Scientist: The target is subunit IIB of a PTS mannose/fructose/N-acetylgalactosamine transporter from the Terrabacteria group: MIVQVRLDERLIHGEVTTKWLSHLKATHIVVVNDAMANDKFQRNLLKMSVPTNYKCLILSVEKAIDILNDTRSEKLAIFVVVRNPQDLLTLVENVPSINEVNIANFGYLVKADVENKTMINRCLSLDEDDIRCIRLVQEKVPNNYHQVLSDTQKINIKI

The starting design is a 93-residue minibinder: GTEKMEKVLKVTKKTAKAQGGEVKKLFEKLYPKLKKVYEKAKADGKDYAKHKQEFIDTFYDGIDEILEKHIFDIKNPDNFNELMAAMKEVAND

Co-folded model of the target and the binder:
Amino acid sequence: MIVQVRLDERLIHGEVTTKWLSHLKATHIVVVNDAMANDKFQRNLLKMSVPTNYKCLILSVEKAIDILNDTRSEKLAIFVVVRNPQDLLTLVENVPSINEVNIANFGYLVKADVENKTMINRCLSLDEDDIRCIRLVQEKVPNNYHQVLSDTQKINIKI
Amino acid sequence: GTEKMEKVLKVTKKTAKAQGGEVKKLFEKLYPKLKKVYEKAKADGKDYAKHKQEFIDTFYDGIDEILEKHIFDIKNPDNFNELMAAMKEVAND
């Protein structure tokens, strides 16, 4: 079962990710990013940052769709993390079992140099295409929210 | 040092015994690859960082194959967790 898909441009960042894994009672973390999946050195560094009691996969978008659509994945508690709104939309369009989306962080590391963005808050700075993708995600997944830390309130955002 | 690599070898062998089917075979395939790198690191005595990086890469290549192909067939999560903890000690050395 996919317990959450999180949009977070930092992918895995220290104690924040660890607290989310614990809060969600996840057994597996799946990081979905084509560039990271193809960079052996960076992929291994990222895996080493995950506590050892979680099984960590770093996959291309295509491979993640295959694994997440395998009916045997229903027996697992899978936390999915994606870097950008475009990959988030692709997962939501191709993985019908995604029932919960956390729109957490984007636009202050990736696309940091891009002008003419909408600053939603301190965690979300979105260009026009990011907004388009997130709106489509919100239409497909009614259980969506903005929650950076696992011990803070869910915020309903209308992108 | 190479003593942390030796711990990973012991736990890899133990983990293989706790698995079945294809997962067991893949761990049994991984063990001699890791042992070869360990023996090179022990014999060389120099350039530990290079041998450490080769050991890390060899380990995660094997683990990635197991997880990507057989994620649903992994038995006894405590043995797997012990293995990952042992490898983290090598990585942090």

What is the site like?

Colleague: It includes a target helix bearing Lys40, Arg43, Asn44, Lys47 and Met48, a loop around Thr52, a strand from Lys55 to Leu59, and a region around His28, Arg72 and Leu76. Every structure and outcome here is computed, and none is measured.

Scientist: Good or bad for binding: Met84Gln, in the binder's fourth helix?

Colleague: Met84 has no reliable contacts, since the starting design cannot be placed confidently. The prediction is good. Gln84 rests against target Thr52 and hydrogen-bonds to its backbone, so the amide probably helps fix the binder in position. This becomes the working design.

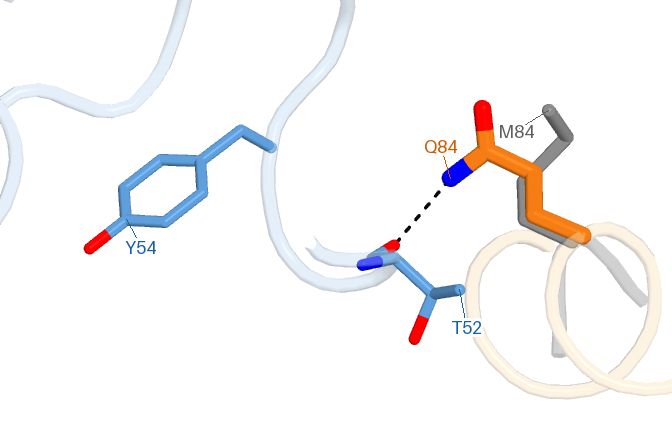
Met84Gln beside target Thr52 and Tyr54, with the old side chain gray, the new one orange and target residues blue. Here and below, any dashes link polar atoms that lie close in one sampled model; the text goes by what most predictions agree on, which may be fewer bonds.

Scientist: What would you expect from Leu67Ala, Glu68Phe and Phe72Asn together, in helix 3?

Colleague: On the target, the leucine touches Leu57, the glutamate Leu59, and the phenylalanine Asp70, Arg72, Ser73, Lys75 and Leu76. I would expect much weaker binding. No convincing pose remains, plausibly because two large hydrophobic side chains disappear, though the replacements' effects cannot be separated.

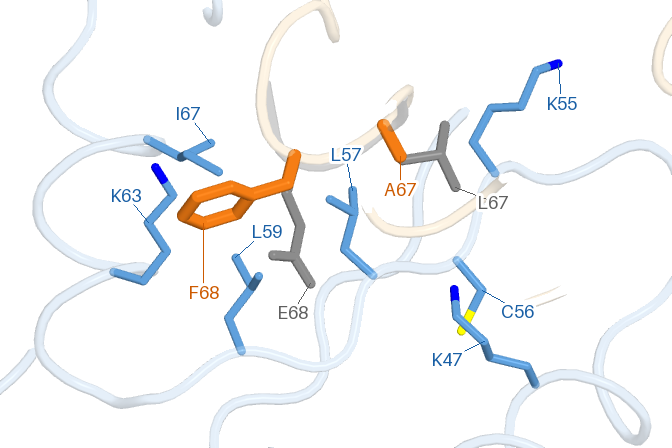
Glu68Phe and Leu67Ala laid onto the earlier pose, near target Lys55, Leu57 and Leu59.

Scientist: What is the net effect of Pro77Trp, Phe80Asp and Gln84Ser, in helix 4?

Colleague: Pro77 grazes target Lys55, Phe80 lies against it, and Gln84 holds target Thr52. A large net loss is predicted, with no dependable placement. Serine may be too short for the backbone bond, but either other replacement could also be responsible.

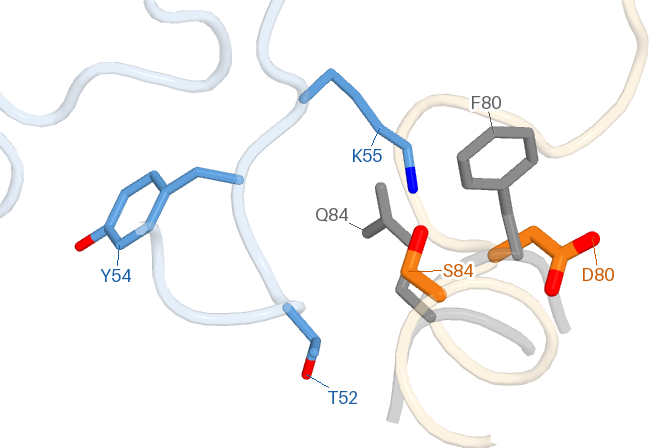
Gln84Ser and Phe80Asp with target Thr52, Tyr54 and Lys55.

Scientist: Label Pro77Glu as gain, loss or neutral.

Colleague: This replaces the proline that skims target Lys55. A predicted gain, and it is kept. Glu77 forms a salt bridge with that lysine, which likely helps. Binder Leu67 also reaches the lysine, while binder Ile71 leaves target Leu76.

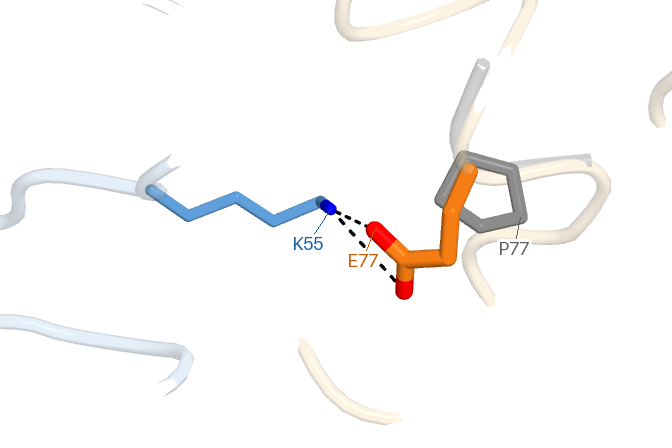
Pro77Glu with target Lys55.

Scientist: After Gln53Leu and Asp73Ser in helix 3, plus Ala85Glu in helix 4, how well does it bind?

Colleague: Gln53 and Asp73 brush target Phe41 and Arg72 respectively, and Ala85 sits against target Thr52. Far less well, by prediction. Leu53 and Ser73 make no lasting contact. Glu85 hydrogen-bonds to target Thr52 and binder Lys88 engages target Met48 and Val50, but binder Gln84 loses a bond to the backbone of target Tyr54. That loss may matter, though the contacts do not clearly explain so large a drop.

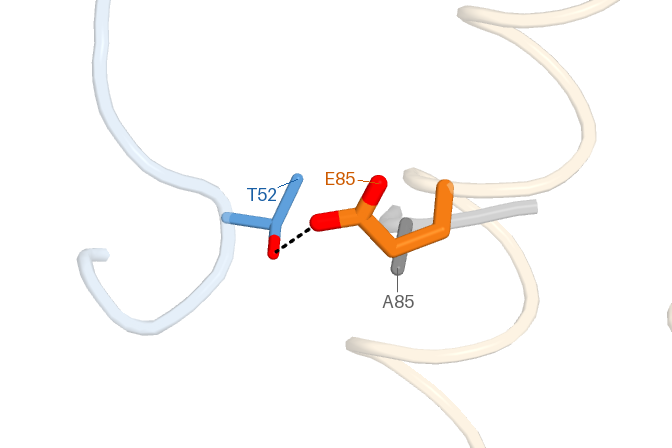
Ala85Glu with target Thr52.

Scientist: Good or bad for binding: Gln19Asn in a loop, with Ile71Leu in helix 3?

Colleague: Gln19 has no regular partner on the target, while Ile71 touches target His28 and Leu57. Good, as modelled, and both carry forward. Asn19 stays out of contact, and Leu71 spans target Leu57 and Leu76. Leucine's shape may suit that hydrophobic pair better, although its effect is not isolated.

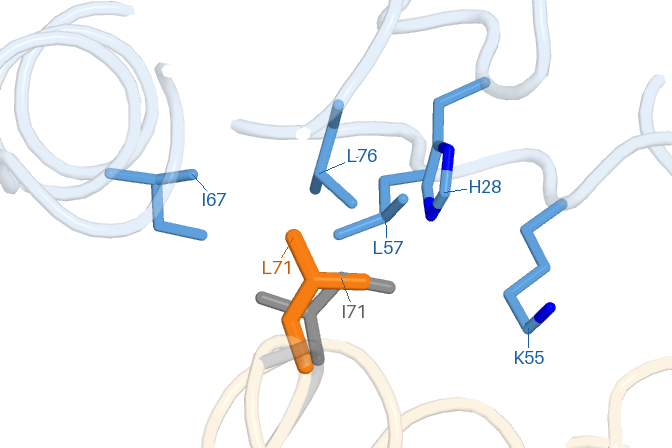
Ile71Leu with target His28, Leu57 and Leu76.

Scientist: What is the net effect of Pro32Ala in helix 2, Asn76Gly in a loop and Met87Leu in helix 4?

Colleague: None of the old residues consistently touches the target. A net gain is predicted, and all three join the working design. The new residues make no steady contact either. Elsewhere, binder Asp73 gains a salt bridge to target Arg72, and binder Lys88 meets target Met48 and bonds to its backbone. Binder Ile74 and Glu77 let go of target Lys55. The benefit seems indirect, perhaps through how the helices settle.

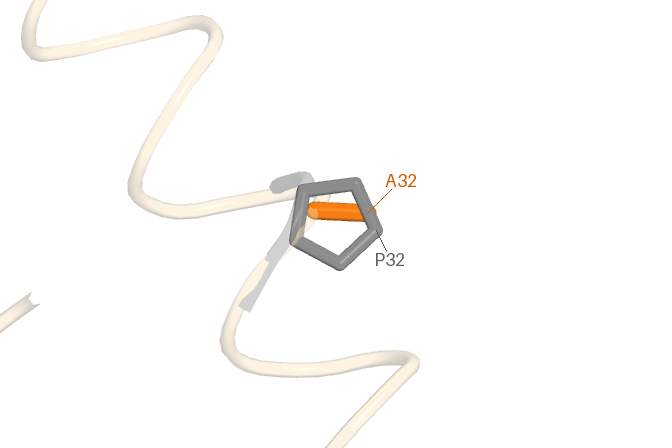
Pro32Ala, with no target residue near enough to draw.

Scientist: Gain, loss or neutral for Leu71Met?

Colleague: Leu71 lies across target Leu57 and Leu76. A predicted loss. Methionine keeps target Leu57 but trades Leu76 for His28 and Ile67. A compact, branched side chain probably fits the two leucines better than a long, flexible one.

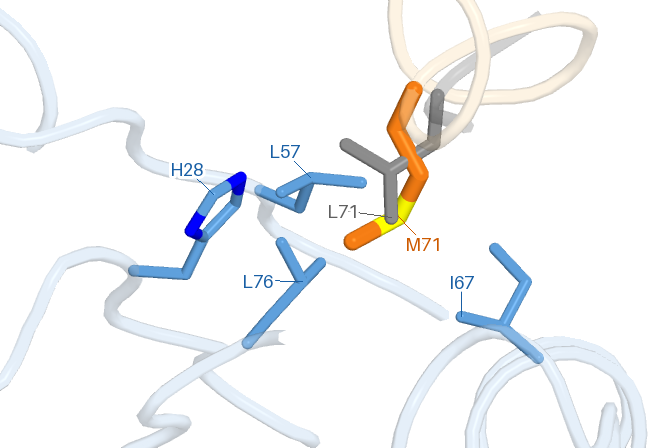
Leu71Met with target His28, Leu57, Ile67 and Leu76.

Scientist: How well does it bind after Glu68Lys?

Colleague: Glu68 leans on target Leu59. Much less well, the prediction says, and the pose becomes uncertain. Lysine could also pack through its carbon chain, so the likelier problem is a positive charge near target Lys63.

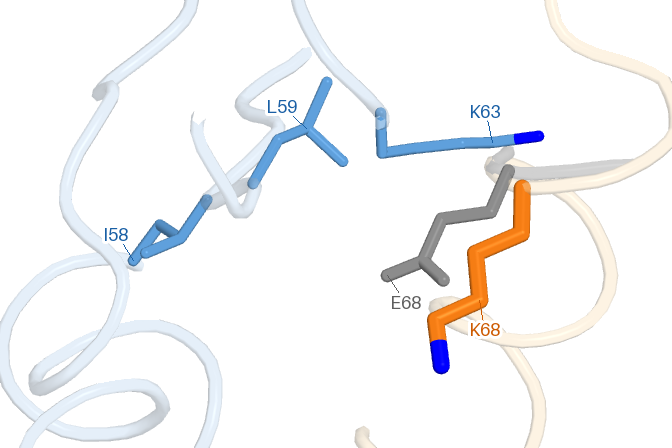
Glu68Lys laid onto the earlier pose, with target Ile58, Leu59 and Lys63.

Scientist: Good or bad for binding: Asp61Ser, in helix 3?

Colleague: Asp61 forms a salt bridge with target Lys40. Neither good nor bad, as computed. Serine has no lasting contact, so that bridge appears to add little, perhaps because water competes for the charges. The working design keeps Asp61.

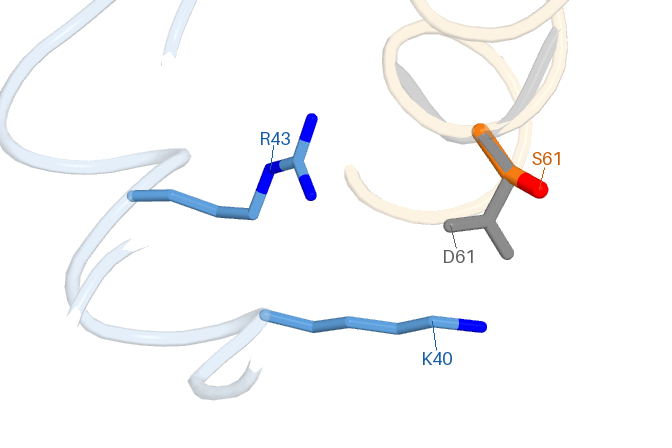
Asp61Ser with target Lys40 and Arg43.

Scientist: What would you expect Asp64Met, one turn along, to do to binding?

Colleague: Asp64 pairs with both Arg43 and Lys47 on the target. I would expect it to weaken binding greatly. The binder no longer finds a reliable position. Uncharged methionine cannot form either salt bridge, which suggests this aspartate is an anchor.

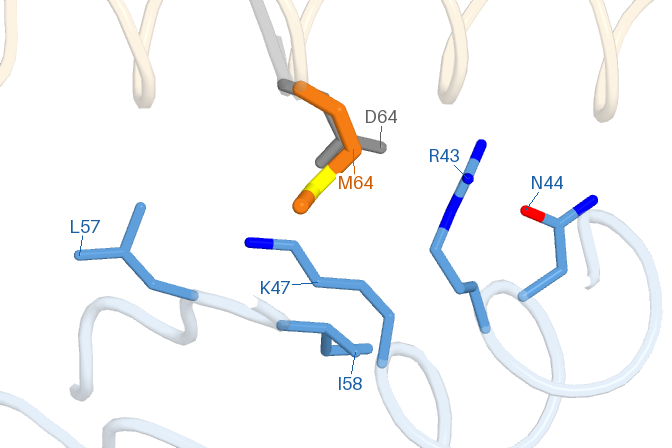
Asp64Met with target Arg43, Asn44 and Lys47.

Scientist: What is the net effect of Tyr60Trp, Phe72Met and Asp73Tyr, all in helix 3?

Colleague: Tyr60 covers target Asn44, Lys47 and Met48. Phe72 nestles among target Asp70, Arg72, Ser73 and Leu76, and binder Asp73 pairs with that arginine. A large net loss is predicted. Trp60 misses target Met48, Met72 moves to target His28, and Tyr73 exchanges the salt bridge for packing and a backbone hydrogen bond. Despite new contacts elsewhere, binder Leu71 loses both target leucines. Disrupted hydrophobic packing is a plausible cause, with no single replacement singled out.

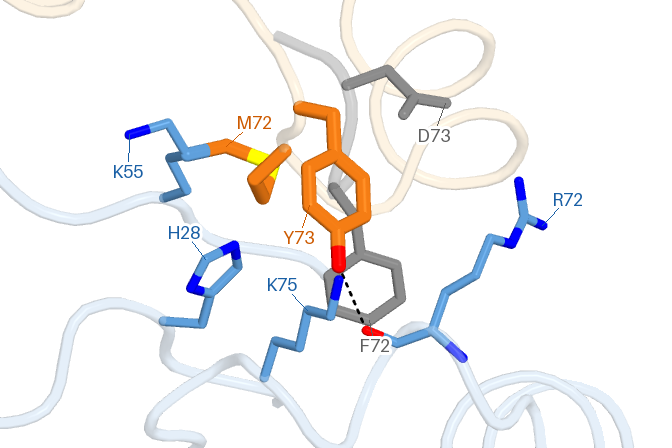
Phe72Met and Asp73Tyr near target His28, Arg72 and Lys75, with the old binder laid onto the new pose.

Scientist: Label Asp73Asn with Phe80Glu as gain, loss or neutral.

Colleague: Asp73 bridges to target Arg72, and Phe80 rests on target Lys55. A large predicted loss. Asn73 disengages, while Glu80 keeps touching the lysine and adds a salt bridge. Binder Leu67, Leu71 and Asn81 lose target Lys55, Leu76 and Asn53 respectively. The new charge pair apparently cannot repay what the two replacements cost.

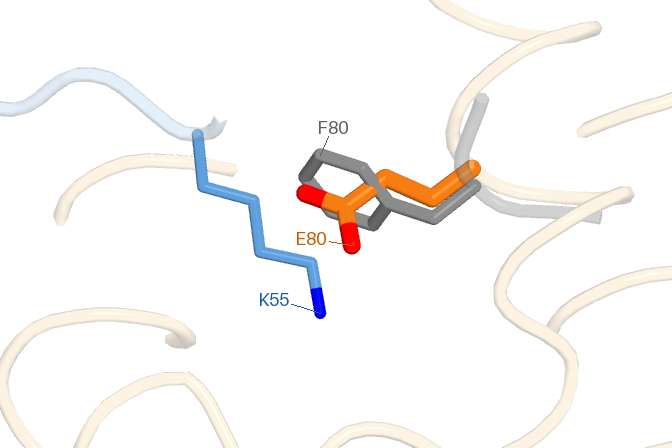
Phe80Glu with target Lys55.

Scientist: After Tyr60Phe in helix 3 and Asn81Gln in helix 4, how well does it bind?

Colleague: Tyr60 lies on target Asn44, Lys47 and Met48, and binder Asn81 on target Asn53. Less well than before, as modelled. Phe60 keeps the same partners, Gln81 adds target Thr52, and binder Glu77 regains its bridge to target Lys55. These contacts leave the decline unexplained.

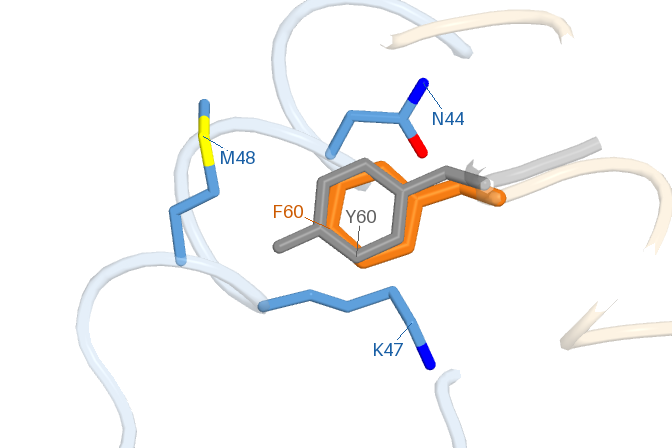
Tyr60Phe with target Asn44, Lys47 and Met48.

Scientist: Good or bad for binding: Tyr60Phe alone?

Colleague: The tyrosine starts with those same partners. Neither good nor bad, by prediction, so Tyr60 stays. Phenylalanine preserves the packing, suggesting the hydroxyl is dispensable. Binder Ile74 gains target Lys55, while binder Asp57 and Asp73 lose their bonds to target Asn44 and Arg72. This points to Asn81Gln, alone or in combination, as the previous variant's problem.

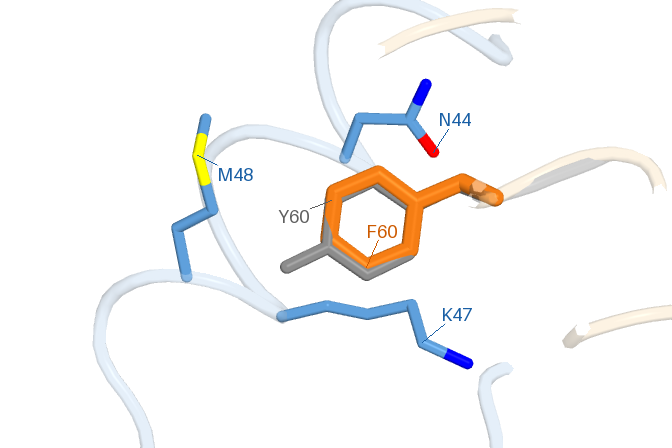
Tyr60Phe as a single replacement, with target Asn44, Lys47 and Met48.

Scientist: What would you expect Gln84Leu to do, if anything?

Colleague: Gln84 touches target Thr52 and hydrogen-bonds to the target backbone there and at Tyr54. I would expect weaker binding. Leucine retains the packing, but its side chain cannot make those bonds, which is the likely cost. A new bond from binder Asn81 to target Lys55 does not appear to compensate.

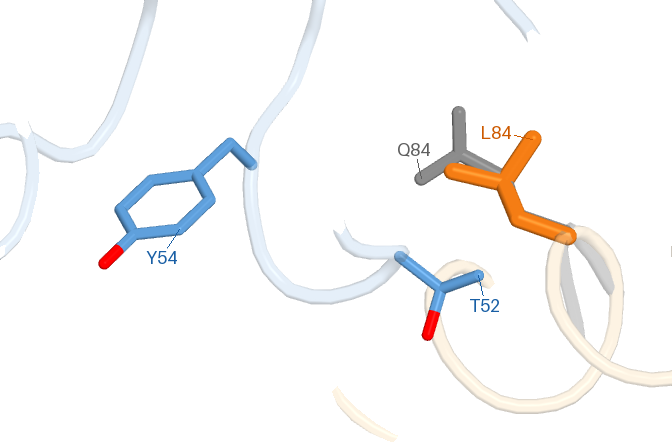
Gln84Leu with target Thr52 and Tyr54.

Scientist: What is the net effect of Asp61Leu, Phe72Met and Phe80Tyr?

Colleague: Asp61 pairs with target Lys40, Phe72 occupies its niche by target Arg72 and Leu76, and Phe80 meets target Lys55. A large net loss is computed. Leu61 loses contact, Tyr80 keeps its lysine, and Met72 shifts onto target His28, Val30 and Leu57 while retaining Leu76. Binder Leu71 leaves target Leu57, binder Asp73 loses its bridge, and binder Gln84 loses its bond to target Thr52. Methionine may be displacing its neighbor, though its role is not isolated.

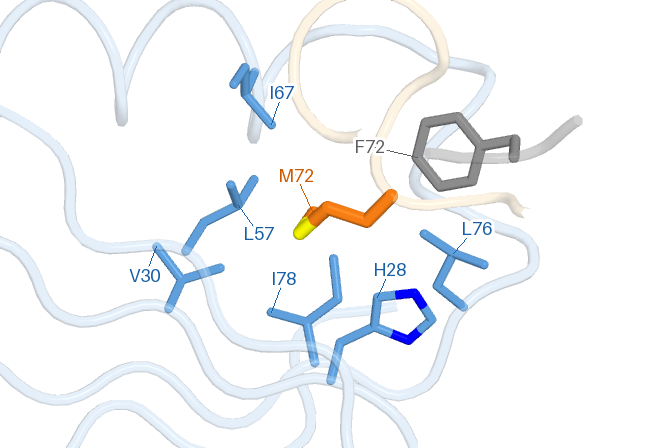
Phe72Met near target His28, Val30, Leu57 and Leu76, with the old binder laid onto the new pose.

Scientist: Gain, loss or neutral for Phe72Leu?

Colleague: The ring touches target Asp70, Arg72, Ser73 and Leu76. A large predicted loss. Leucine keeps target Arg72 and Leu76 and adds Lys75, but misses Asp70 and Ser73. Although other contacts appear, binder Leu71 loses target Leu57, binder Asp73 its bridge, and binder Ala85 its hold on target Thr52. Being hydrophobic seems insufficient here, and the broad ring probably helps seat the wider interface.

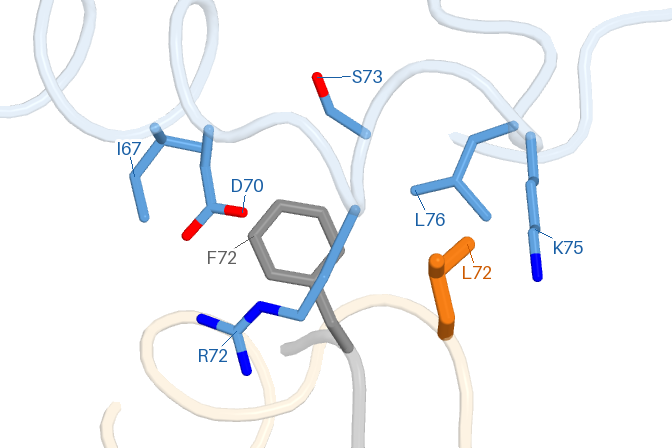
Phe72Leu with target Asp70, Arg72, Ser73, Lys75 and Leu76.

Scientist: Which design comes out best overall?

Colleague: The working design carrying Gln19Asn, Pro32Ala, Ile71Leu, Asn76Gly, Pro77Glu, Met84Gln and Met87Leu. It has a confidently modelled interface and is predicted to bind far better than the start: GTEKMEKVLKVTKKTAKANGGEVKKLFEKLYAKLKKVYEKAKADGKDYAKHKQEFIDTFYDGIDEILEKHLFDIKGEDNFNELQAALKEVAND

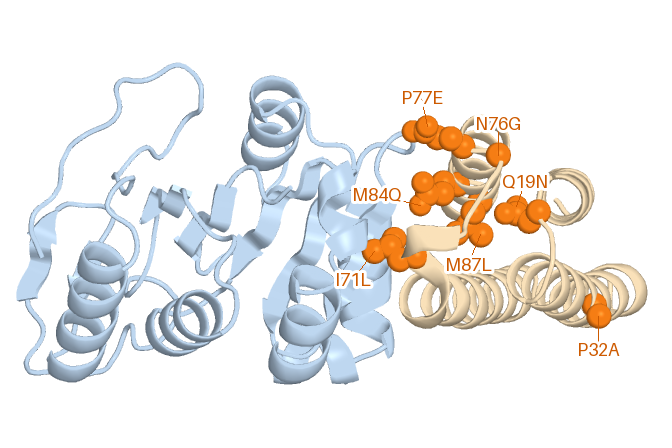
The final complex, with the target pale blue, the binder pale orange and side chains that differ from the start as orange spheres.

Scientist: So what does this target want from a binder?

Colleague: The predictions favor an interface carried by binder helices 3 and 4. Helix 3 does best with phenylalanine at 72, leucine at 71 across target Leu57 and Leu76, and aspartate at 64 facing target Arg43 and Lys47. Either tyrosine or phenylalanine serves at 60, and the charge at 61 looks optional. In helix 4, they favor glutamine at 84, whose amide reaches the backbone of the target loop, and probably asparagine at 81. Binder Leu67, Asp73 and Phe80 seem worth keeping, though they are only ever replaced alongside other residues.

The predictions argue against turning binder Glu68 positive, putting methionine at 64 or 71, removing the ring at 72, or making 84 hydrophobic. They also caution against judging a replacement by the salt bridge or hydrogen bond it adds, because contacts elsewhere can be lost in exchange.